Nanobody design against a nucleotidyltransferase domain-containing protein

Target, a nucleotidyltransferase domain-containing protein from the TACK group: MGLDAIPKNVKEKIERVVSVIKSGFCDSEVFLFGSFARGDWLEDSDLDFLVVSDKFEGVEYVKRIALVKSELLRRGVAGGVHIIPLTRREFEERRRGSVIIEDALEYAVKL

Starting nanobody, numbered sequentially along its chain, as is the target: EVQLVESGGGLVQAGGSLRLSCVASGITGRLGIIAWYRQPPGNERDWVATIGRLKTFYADSVKGRFTVSRDNAKNTLYLQMNSLEPEDTATYYCWDLNRQIWGQGTLVTVSS

Here is the predicted structure of the unmutated complex.
């Protein structure tokens, strides 16, 4: 996977977060974005994850965040983690029509 | 299409120095995180060094001897290798973490 190119403590947290997300949302695609994907993070920077799953269909955006965060909280890995939860349809639509999502995806790392 | 091409490998005596280049082509944006790996003969590919937009990291075995740098105007990454040892003999690869692509490699042989 090439994550051994990232400091070990960061790599281990990324792997734990991804494992938890995929166990709760087994259809999910998870992307790392933001400063950790660019290599310009600060000591207090959050890990930024984009989570794409059809299980978010019919679920209000704020509730999607709560669902993912509750899984992370139960496993003790929620601290310093930011989540953008999209359906597959929303992901495909926004990657072409949202400057924010396009910028995030320029450096995104598929996990 | 993004491609990575390593160059600068060759034969060098122990204690010597060598500078490897990794040229990225087909880039319309900025390079994010690029890493150097090496594969010693008969062994697995090992991480050597990483350079992001601001951060750099090194494997313990090369700290103080190797330096990674980038020239964004040329979309080129460099690995400066000093105080080379026979154990540094390997094929050296660059890896674009963001795009998950490998270069083809450049062979470094360090003779005793």
């Amino acid at each position: 996977m090439g994550l051994d190119a990232i400091p070990k403590n960061v790599k281990e947290k990324i792997e734990r977060v991804v494992s938890v997300i995929k166990s709760g949302f087994c259809d999910s695609e998870v992307f790392l974005f933001g400063s950790f994907a660019r290599g310009d993070w600060l000591e207090d920077s959050d890990l930024d994850f984009l989570v794409v799953s059809d299980k978010f269909e019919g679920v209000e955006y704020v509730k999607r965040i709560a669902l993912v965060k509750s899984e992370l909280l139960r496993r003790g890995v929620a601290g310093g983690v930011h989540i953008i939860p999209l359906t597959r349809r929303e992901f495909e639509e926004r990657r072409r029509g949202s400057v924010i999502i396009e910028d995030a995806l320029e450096y995104a790392v598929k996990l | 299409e993004v491609q990575l091409v390593e160059s600068g490998g060759g034969l060098v005596q122990a204690g010597g120095s060598l500078r490897l280049s990794c040229v990225a082509s087909g880039i319309t944006g900025r390079l994010g995180i690029i890493a150097w790996y090496r594969q010693p003969p008969g062994n697995e590919r090992d991480w050597v060094a990483t350079i992001g937009r601001l951060k750099t990291f090194y494997a313990d075995s090369v700290k103080g001897r190797f330096t990674v740098s980038r020239d964004n105007a040329k979309n080129t990454l460099y690995l400066q290798m000093n105080s080379l040892e026979p154990e540094d003999t390997a094929t050296y690869y660059c890896w674009d973490l963001n795009r998950q692509i490998w270069g083809q490699g450049t062979l470094v042989t360090v003779s005793s």

All structures and binding effects here are predicted by computation, not measured.

1. Problem: The starting nanobody is the working design. Its CDR1 residue Gly29 grazes the target's Glu106. What does Gly29 to Asn do? Solution: The edit is predicted to be harmless but no real help, and is not kept. Asn29 only brushes the target's Glu106 and Tyr107. The binder's Arg30 gains a salt bridge to that glutamate, without evident benefit.

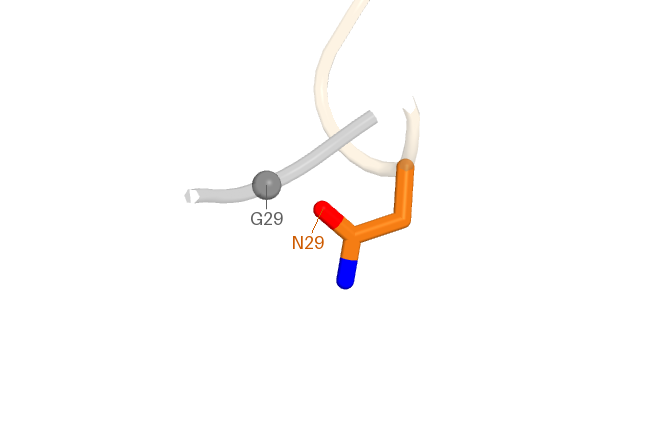
Gly29 to Asn, with the old binder overlaid on the new pose, the old side chain gray and the new orange; target residues, blue in close-ups, are too distant to appear. Throughout, dashed lines are the polar contacts of just the one model drawn; the text counts only contacts that most of the models share.

2. Problem: Lys55 in CDR2 packs against the target's Gly39 and Trp41 and hydrogen-bonds to their backbones. Asn98 in CDR3 bonds to the backbone at target Ala37 and Tyr107. How do Lys55 to Gln and Asn98 to Met fare? Solution: The candidate is far less likely to bind, by the model, and has no reliable placement. Methionine cannot reproduce asparagine's side-chain hydrogen bonds, though either edit could be responsible.

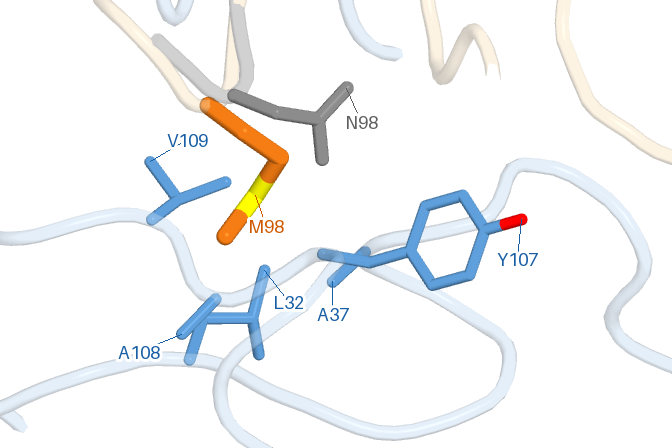
Asn98 to Met, overlaid on the earlier pose, near target Ala37, Tyr107 and Val109.

3. Problem: Leu31 in CDR1 skims the target's Tyr107, and Gly52 in CDR2 skims its Arg38 and Gly39. What follows from Leu31 to Thr with Gly52 to Pro? Solution: The predicted effect is strongly negative, leaving the complex uncertain. Such light contacts explain little, but proline may distort the adjoining CDR2 backbone that bonds to the target.

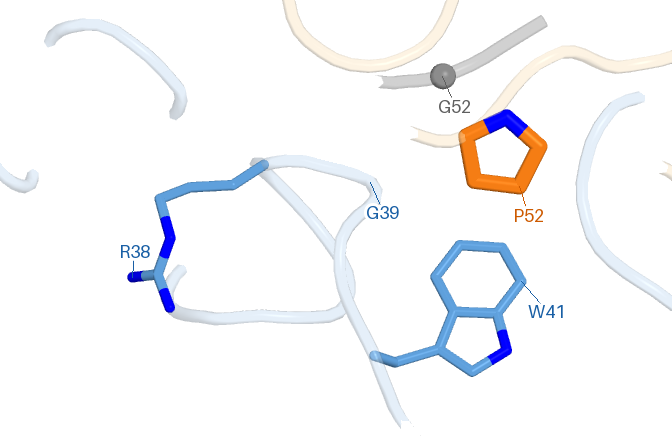
Gly52 to Pro, beside target Arg38, Gly39 and Trp41.

4. Problem: Gly32 in CDR1 makes only glancing contact with the target's Arg38 and Tyr107. What does Gly32 to Tyr do? Solution: It is predicted to be helpful and enters the working design. Tyr32 packs against target Arg38, Glu106 and Tyr107, while the binder's Arg53 trades contact with Tyr107 for the target's Asp40. The ring probably fills space that glycine left empty.

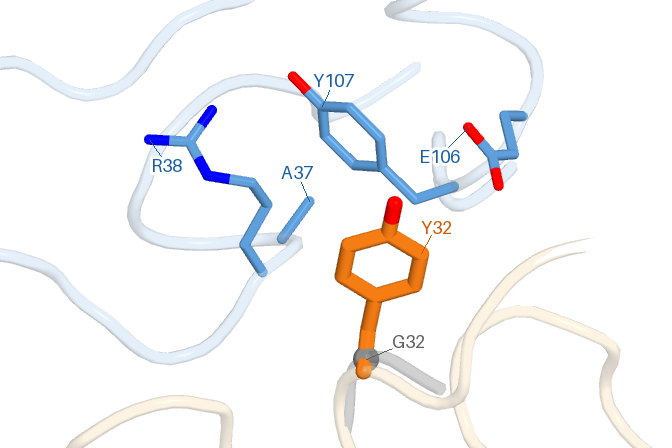
Gly32 to Tyr, among target Arg38, Glu106 and Tyr107.

5. Problem: Asn98 rests on the target's Tyr107 and bonds to the backbone there and at Ala37. What is the effect of Asn98 to Pro? Solution: This is a much poorer predicted binder, with no dependable docking. Proline cannot donate hydrogen bonds and constrains the loop, so both chemistry and shape may suffer.

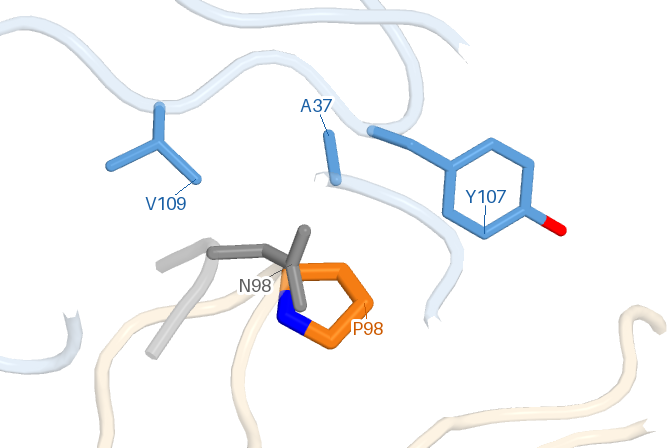
Asn98 to Pro, near target Ala37, Tyr107 and Val109.

6. Problem: Arg53 in CDR2 bonds backbone to backbone with the target's Arg38 and Gly39. Its charge lies near that arginine but also forms a salt bridge with target Asp40. Trp95 in CDR3 packs on target Gly2. How do Arg53 to Ala and Trp95 to Ser fare? Solution: The pair is predicted to be very harmful, and no trustworthy complex emerges. Shrinking two large side chains probably removes too much packing, though their shares are unknown.

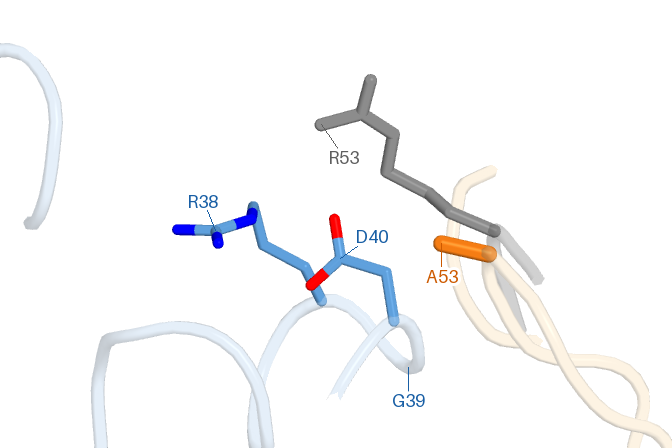
Arg53 to Ala, overlaid on the earlier pose, with target Arg38, Gly39 and Asp40.

7. Problem: Next to Arg53, the binder's Leu54 packs on the target's Asp40 and bonds through its backbone to target Gly39. What comes of Arg53 to Gln with Leu54 to Thr? Solution: The candidate is more likely to bind, by the model, and becomes the working design. The backbone bonds persist, and the binder's Phe57 gains contact with target Ala5 and Ile6. Gln53 gives up the salt bridge but removes the like charge beside target Arg38. That relief may help, as may the more polar Thr54.

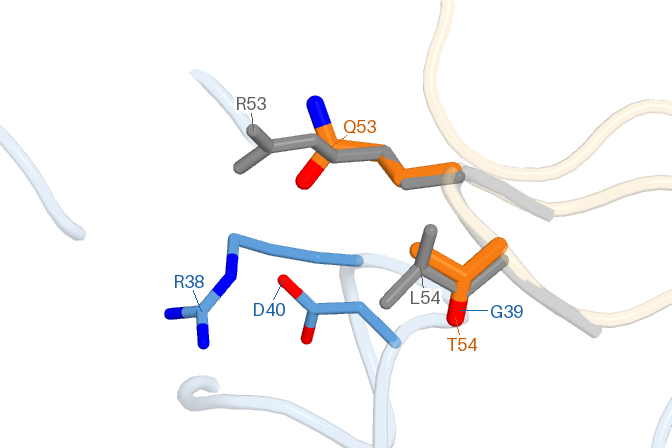
Arg53 to Gln and Leu54 to Thr, along target Arg38, Gly39 and Asp40.

8. Problem: Thr54 bonds to the backbone of target Gly39 and rests on Asp40. What happens with Thr54 to Leu alone? Solution: The predicted effect is negative, so threonine stays. Leucine makes the same contacts, which leaves the difference unexplained. A small polar side chain may simply suit the neighboring aspartate better.

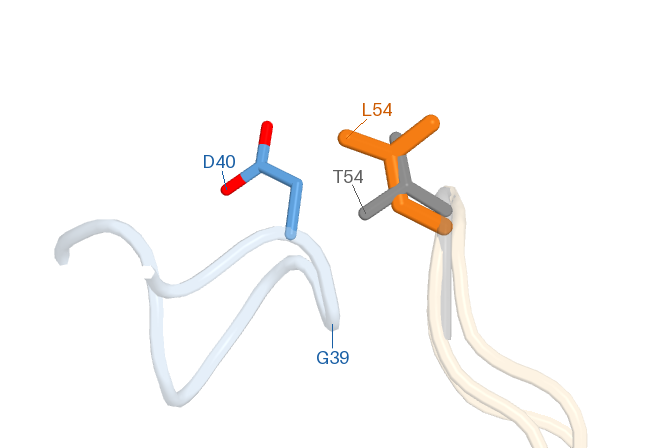
Thr54 to Leu, beside target Gly39 and Asp40.

9. Problem: Tyr32 packs on target Arg38, Glu106 and Tyr107, and now also hydrogen-bonds to Glu106. Gln53 lies against target Arg38 and Asp40. How do Tyr32 to Gly and Gln53 to Asn fare? Solution: They give a poorer predicted binder. Asn53 adds a hydrogen bond to target Asp40, but the ring's packing disappears, as do the binder's Phe57 contacts with target Ala5 and Ile6. Given candidate 4, losing tyrosine is the likelier cause.

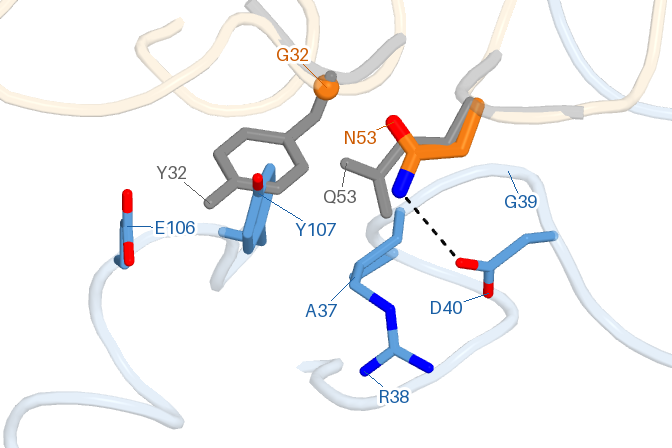
Tyr32 to Gly and Gln53 to Asn, with target Arg38, Asp40, Glu106 and Tyr107.

10. Problem: Thr54 sits against the target's Gly39 and Asp40. What does Thr54 to Asn do? Solution: It is predicted to be harmful. Asn54 keeps those contacts, but the binder's Lys55 loses its backbone bond and packing with target Gly39. Polarity alone seems insufficient, and threonine's branched shape may help position the loop.

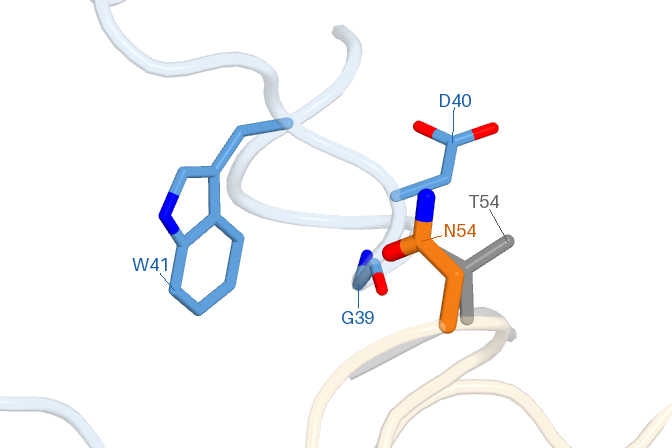
Thr54 to Asn, near target Gly39, Asp40 and Trp41.

11. Problem: Gly29 grazes the target's Glu106, while Phe57 in CDR2 covers its Ala5, Ile6, Pro7 and Trp41. What follows from Gly29 to Ala with Phe57 to Val? Solution: By the model, binding is much less likely, and the pose is unresolved. Since position 29 tolerated asparagine, suspicion falls on valine, which may be too short for this hydrophobic patch.

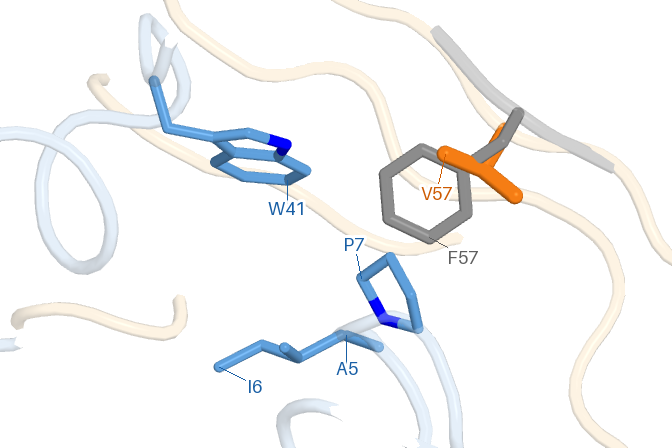
Phe57 to Val, overlaid on the earlier pose, with target Ala5, Ile6, Pro7 and Trp41.

12. Problem: Tyr32 packs on target Arg38 and Tyr107 and hydrogen-bonds to Glu106. What is the effect of Tyr32 to Leu? Solution: The predicted effect is sharply negative. Leu32 still meets target Arg38 and Tyr107 but misses Glu106. In CDR2, Gln53 rearranges its hydrogen bonds and Lys55 loses its hold on target Gly39. Hydrophobic bulk apparently cannot replace tyrosine's reach and hydroxyl.

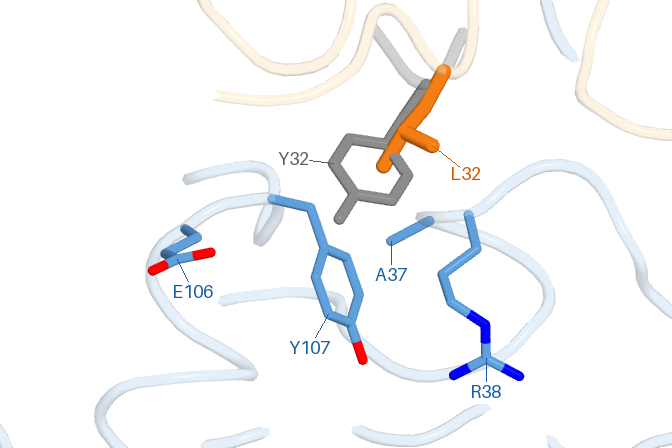
Tyr32 to Leu, among target Arg38, Glu106 and Tyr107.

13. Problem: Ile33 in CDR1 packs on the target's Ala37, Arg38 and Gly39, and Phe57 on its Ala5, Ile6, Pro7 and Trp41. How do Ile33 to Met and Phe57 to Leu fare? Solution: The result is a better predicted binder and the new working design. Met33 exchanges target Ala37 for Trp41, and Leu57 keeps every contact except Ala5. Methionine's flexible length may fit well against the tryptophan, but the gain cannot be assigned to either edit.

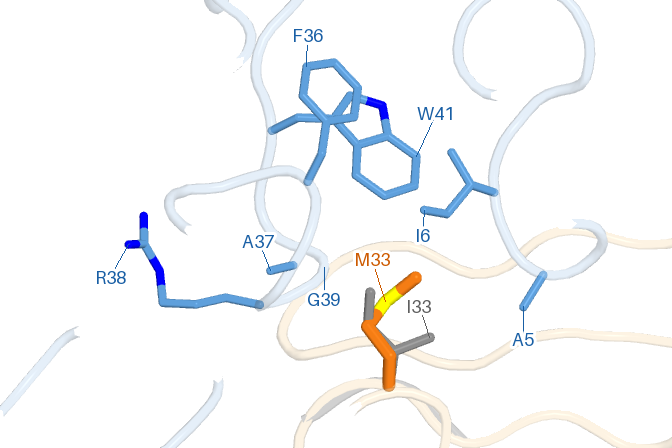
Ile33 to Met, with target Ala37, Arg38, Gly39 and Trp41.

14. Problem: Ala35, at the end of CDR1, lightly meets target Ala5, and Leu57 packs on target Ile6, Pro7 and Trp41. What comes of Ala35 to Lys with Leu57 to Ile? Solution: Together they are predicted to be severely harmful, with no convincing bound arrangement. Lysine may crowd a tight space with a charge, or isoleucine's branching near the backbone may fit poorly.

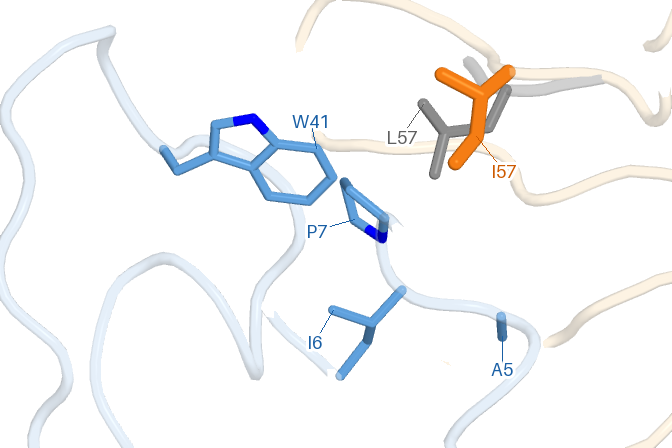
Leu57 to Ile, overlaid on the earlier pose, near target Ile6, Pro7 and Trp41.

15. Problem: Met33 touches the target's Arg38, Gly39 and Trp41, and Thr54 its Gly39 and Asp40. What happens with Met33 to Ile and Thr54 to Leu? Solution: The model makes this candidate less likely to bind. Ile33 regains target Ala37 but loses Trp41, and the binder's Leu97 leaves target Ile6. Leu54 was already unfavorable alone, so isoleucine's share is unclear.

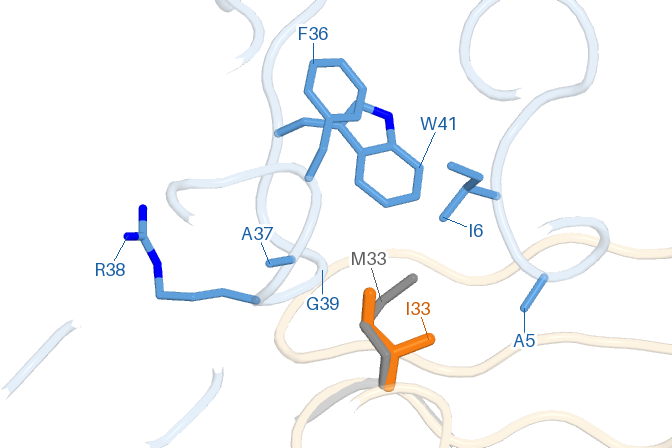
Met33 to Ile, with target Ala37, Arg38, Gly39 and Trp41.

16. Problem: Tyr32 and Met33 together cover the target's Arg38, Gly39, Trp41, Glu106 and Tyr107. How do Tyr32 to His and Met33 to Leu fare? Solution: They make a far poorer predicted binder. His32 retains only target Tyr107, and Leu33 packs on target Ala37 and Gly39. Neither packs on Arg38, Trp41 or Glu106, suggesting that the shorter pair lacks reach.

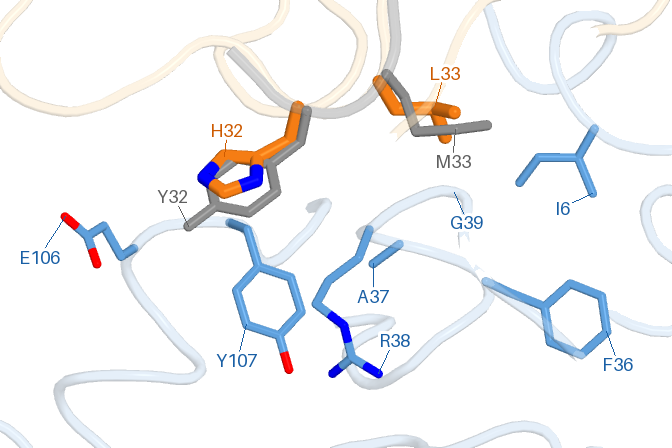
Tyr32 to His and Met33 to Leu, near target Ala37, Arg38, Gly39, Glu106 and Tyr107.

17. Problem: Met33 lies against target Arg38, Gly39 and Trp41. What does Met33 to Gly do? Solution: The predicted effect is heavily negative, and the binder cannot be placed with confidence. Removing the side chain probably leaves a cavity and may loosen CDR1.

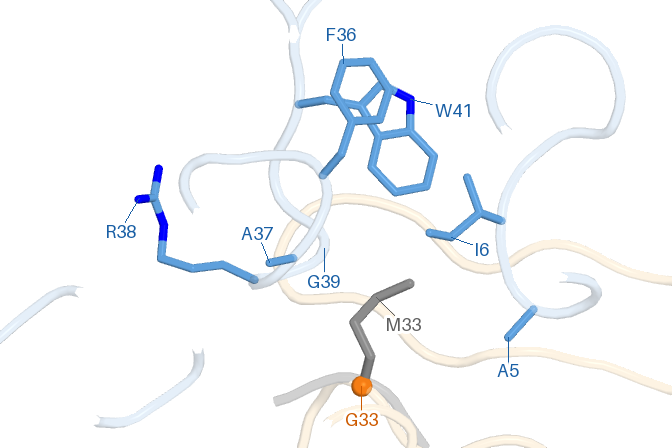
Met33 to Gly, overlaid on the earlier pose, with target Arg38, Gly39 and Trp41.

The best design is candidate 13, which carries Tyr32, Met33, Gln53, Thr54 and Leu57. It is a far better predicted binder than the start, with a confidently modelled interface.

Final sequence: EVQLVESGGGLVQAGGSLRLSCVASGITGRLYMIAWYRQPPGNERDWVATIGQTKTLYADSVKGRFTVSRDNAKNTLYLQMNSLEPEDTATYYCWDLNRQIWGQGTLVTVSS

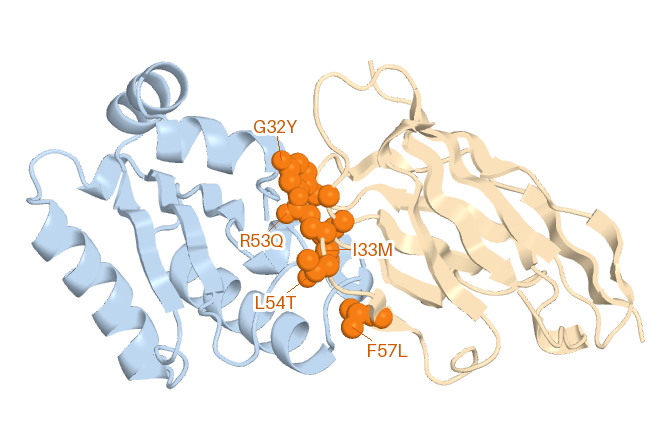
The whole final complex, with the target pale blue, the binder pale orange and side chains that differ from the start as orange spheres.

The predictions favor a binder that grips the target's Arg38 to Trp41 stretch through backbone hydrogen bonds from positions 53 to 55. The preferred set is neutral Gln53, small, branched and polar Thr54, and Lys55, with threonine's advantage shown on its own. Position 32 wants tyrosine, which spans target Arg38, Glu106 and Tyr107. Position 33 needs a hydrophobic side chain, and the best combination pairs methionine there with Leu57, both reaching target Trp41.

The predictions also favor keeping Asn98 for its bonds to the target's backbone. Binder Tyr37, Trp47, Thr50 and Trp95 hold the target's N-terminal helix, while Leu97 and Gln100 meet its Val109 and Lys110, although none of these six was tested alone.

By the model, the edits to avoid are glycine or leucine at 32, glycine at 33, leucine or asparagine at 54, and proline at 98. Pro52, Lys35, Met98, and valine or isoleucine at 57 are suspect, but appear only in paired edits.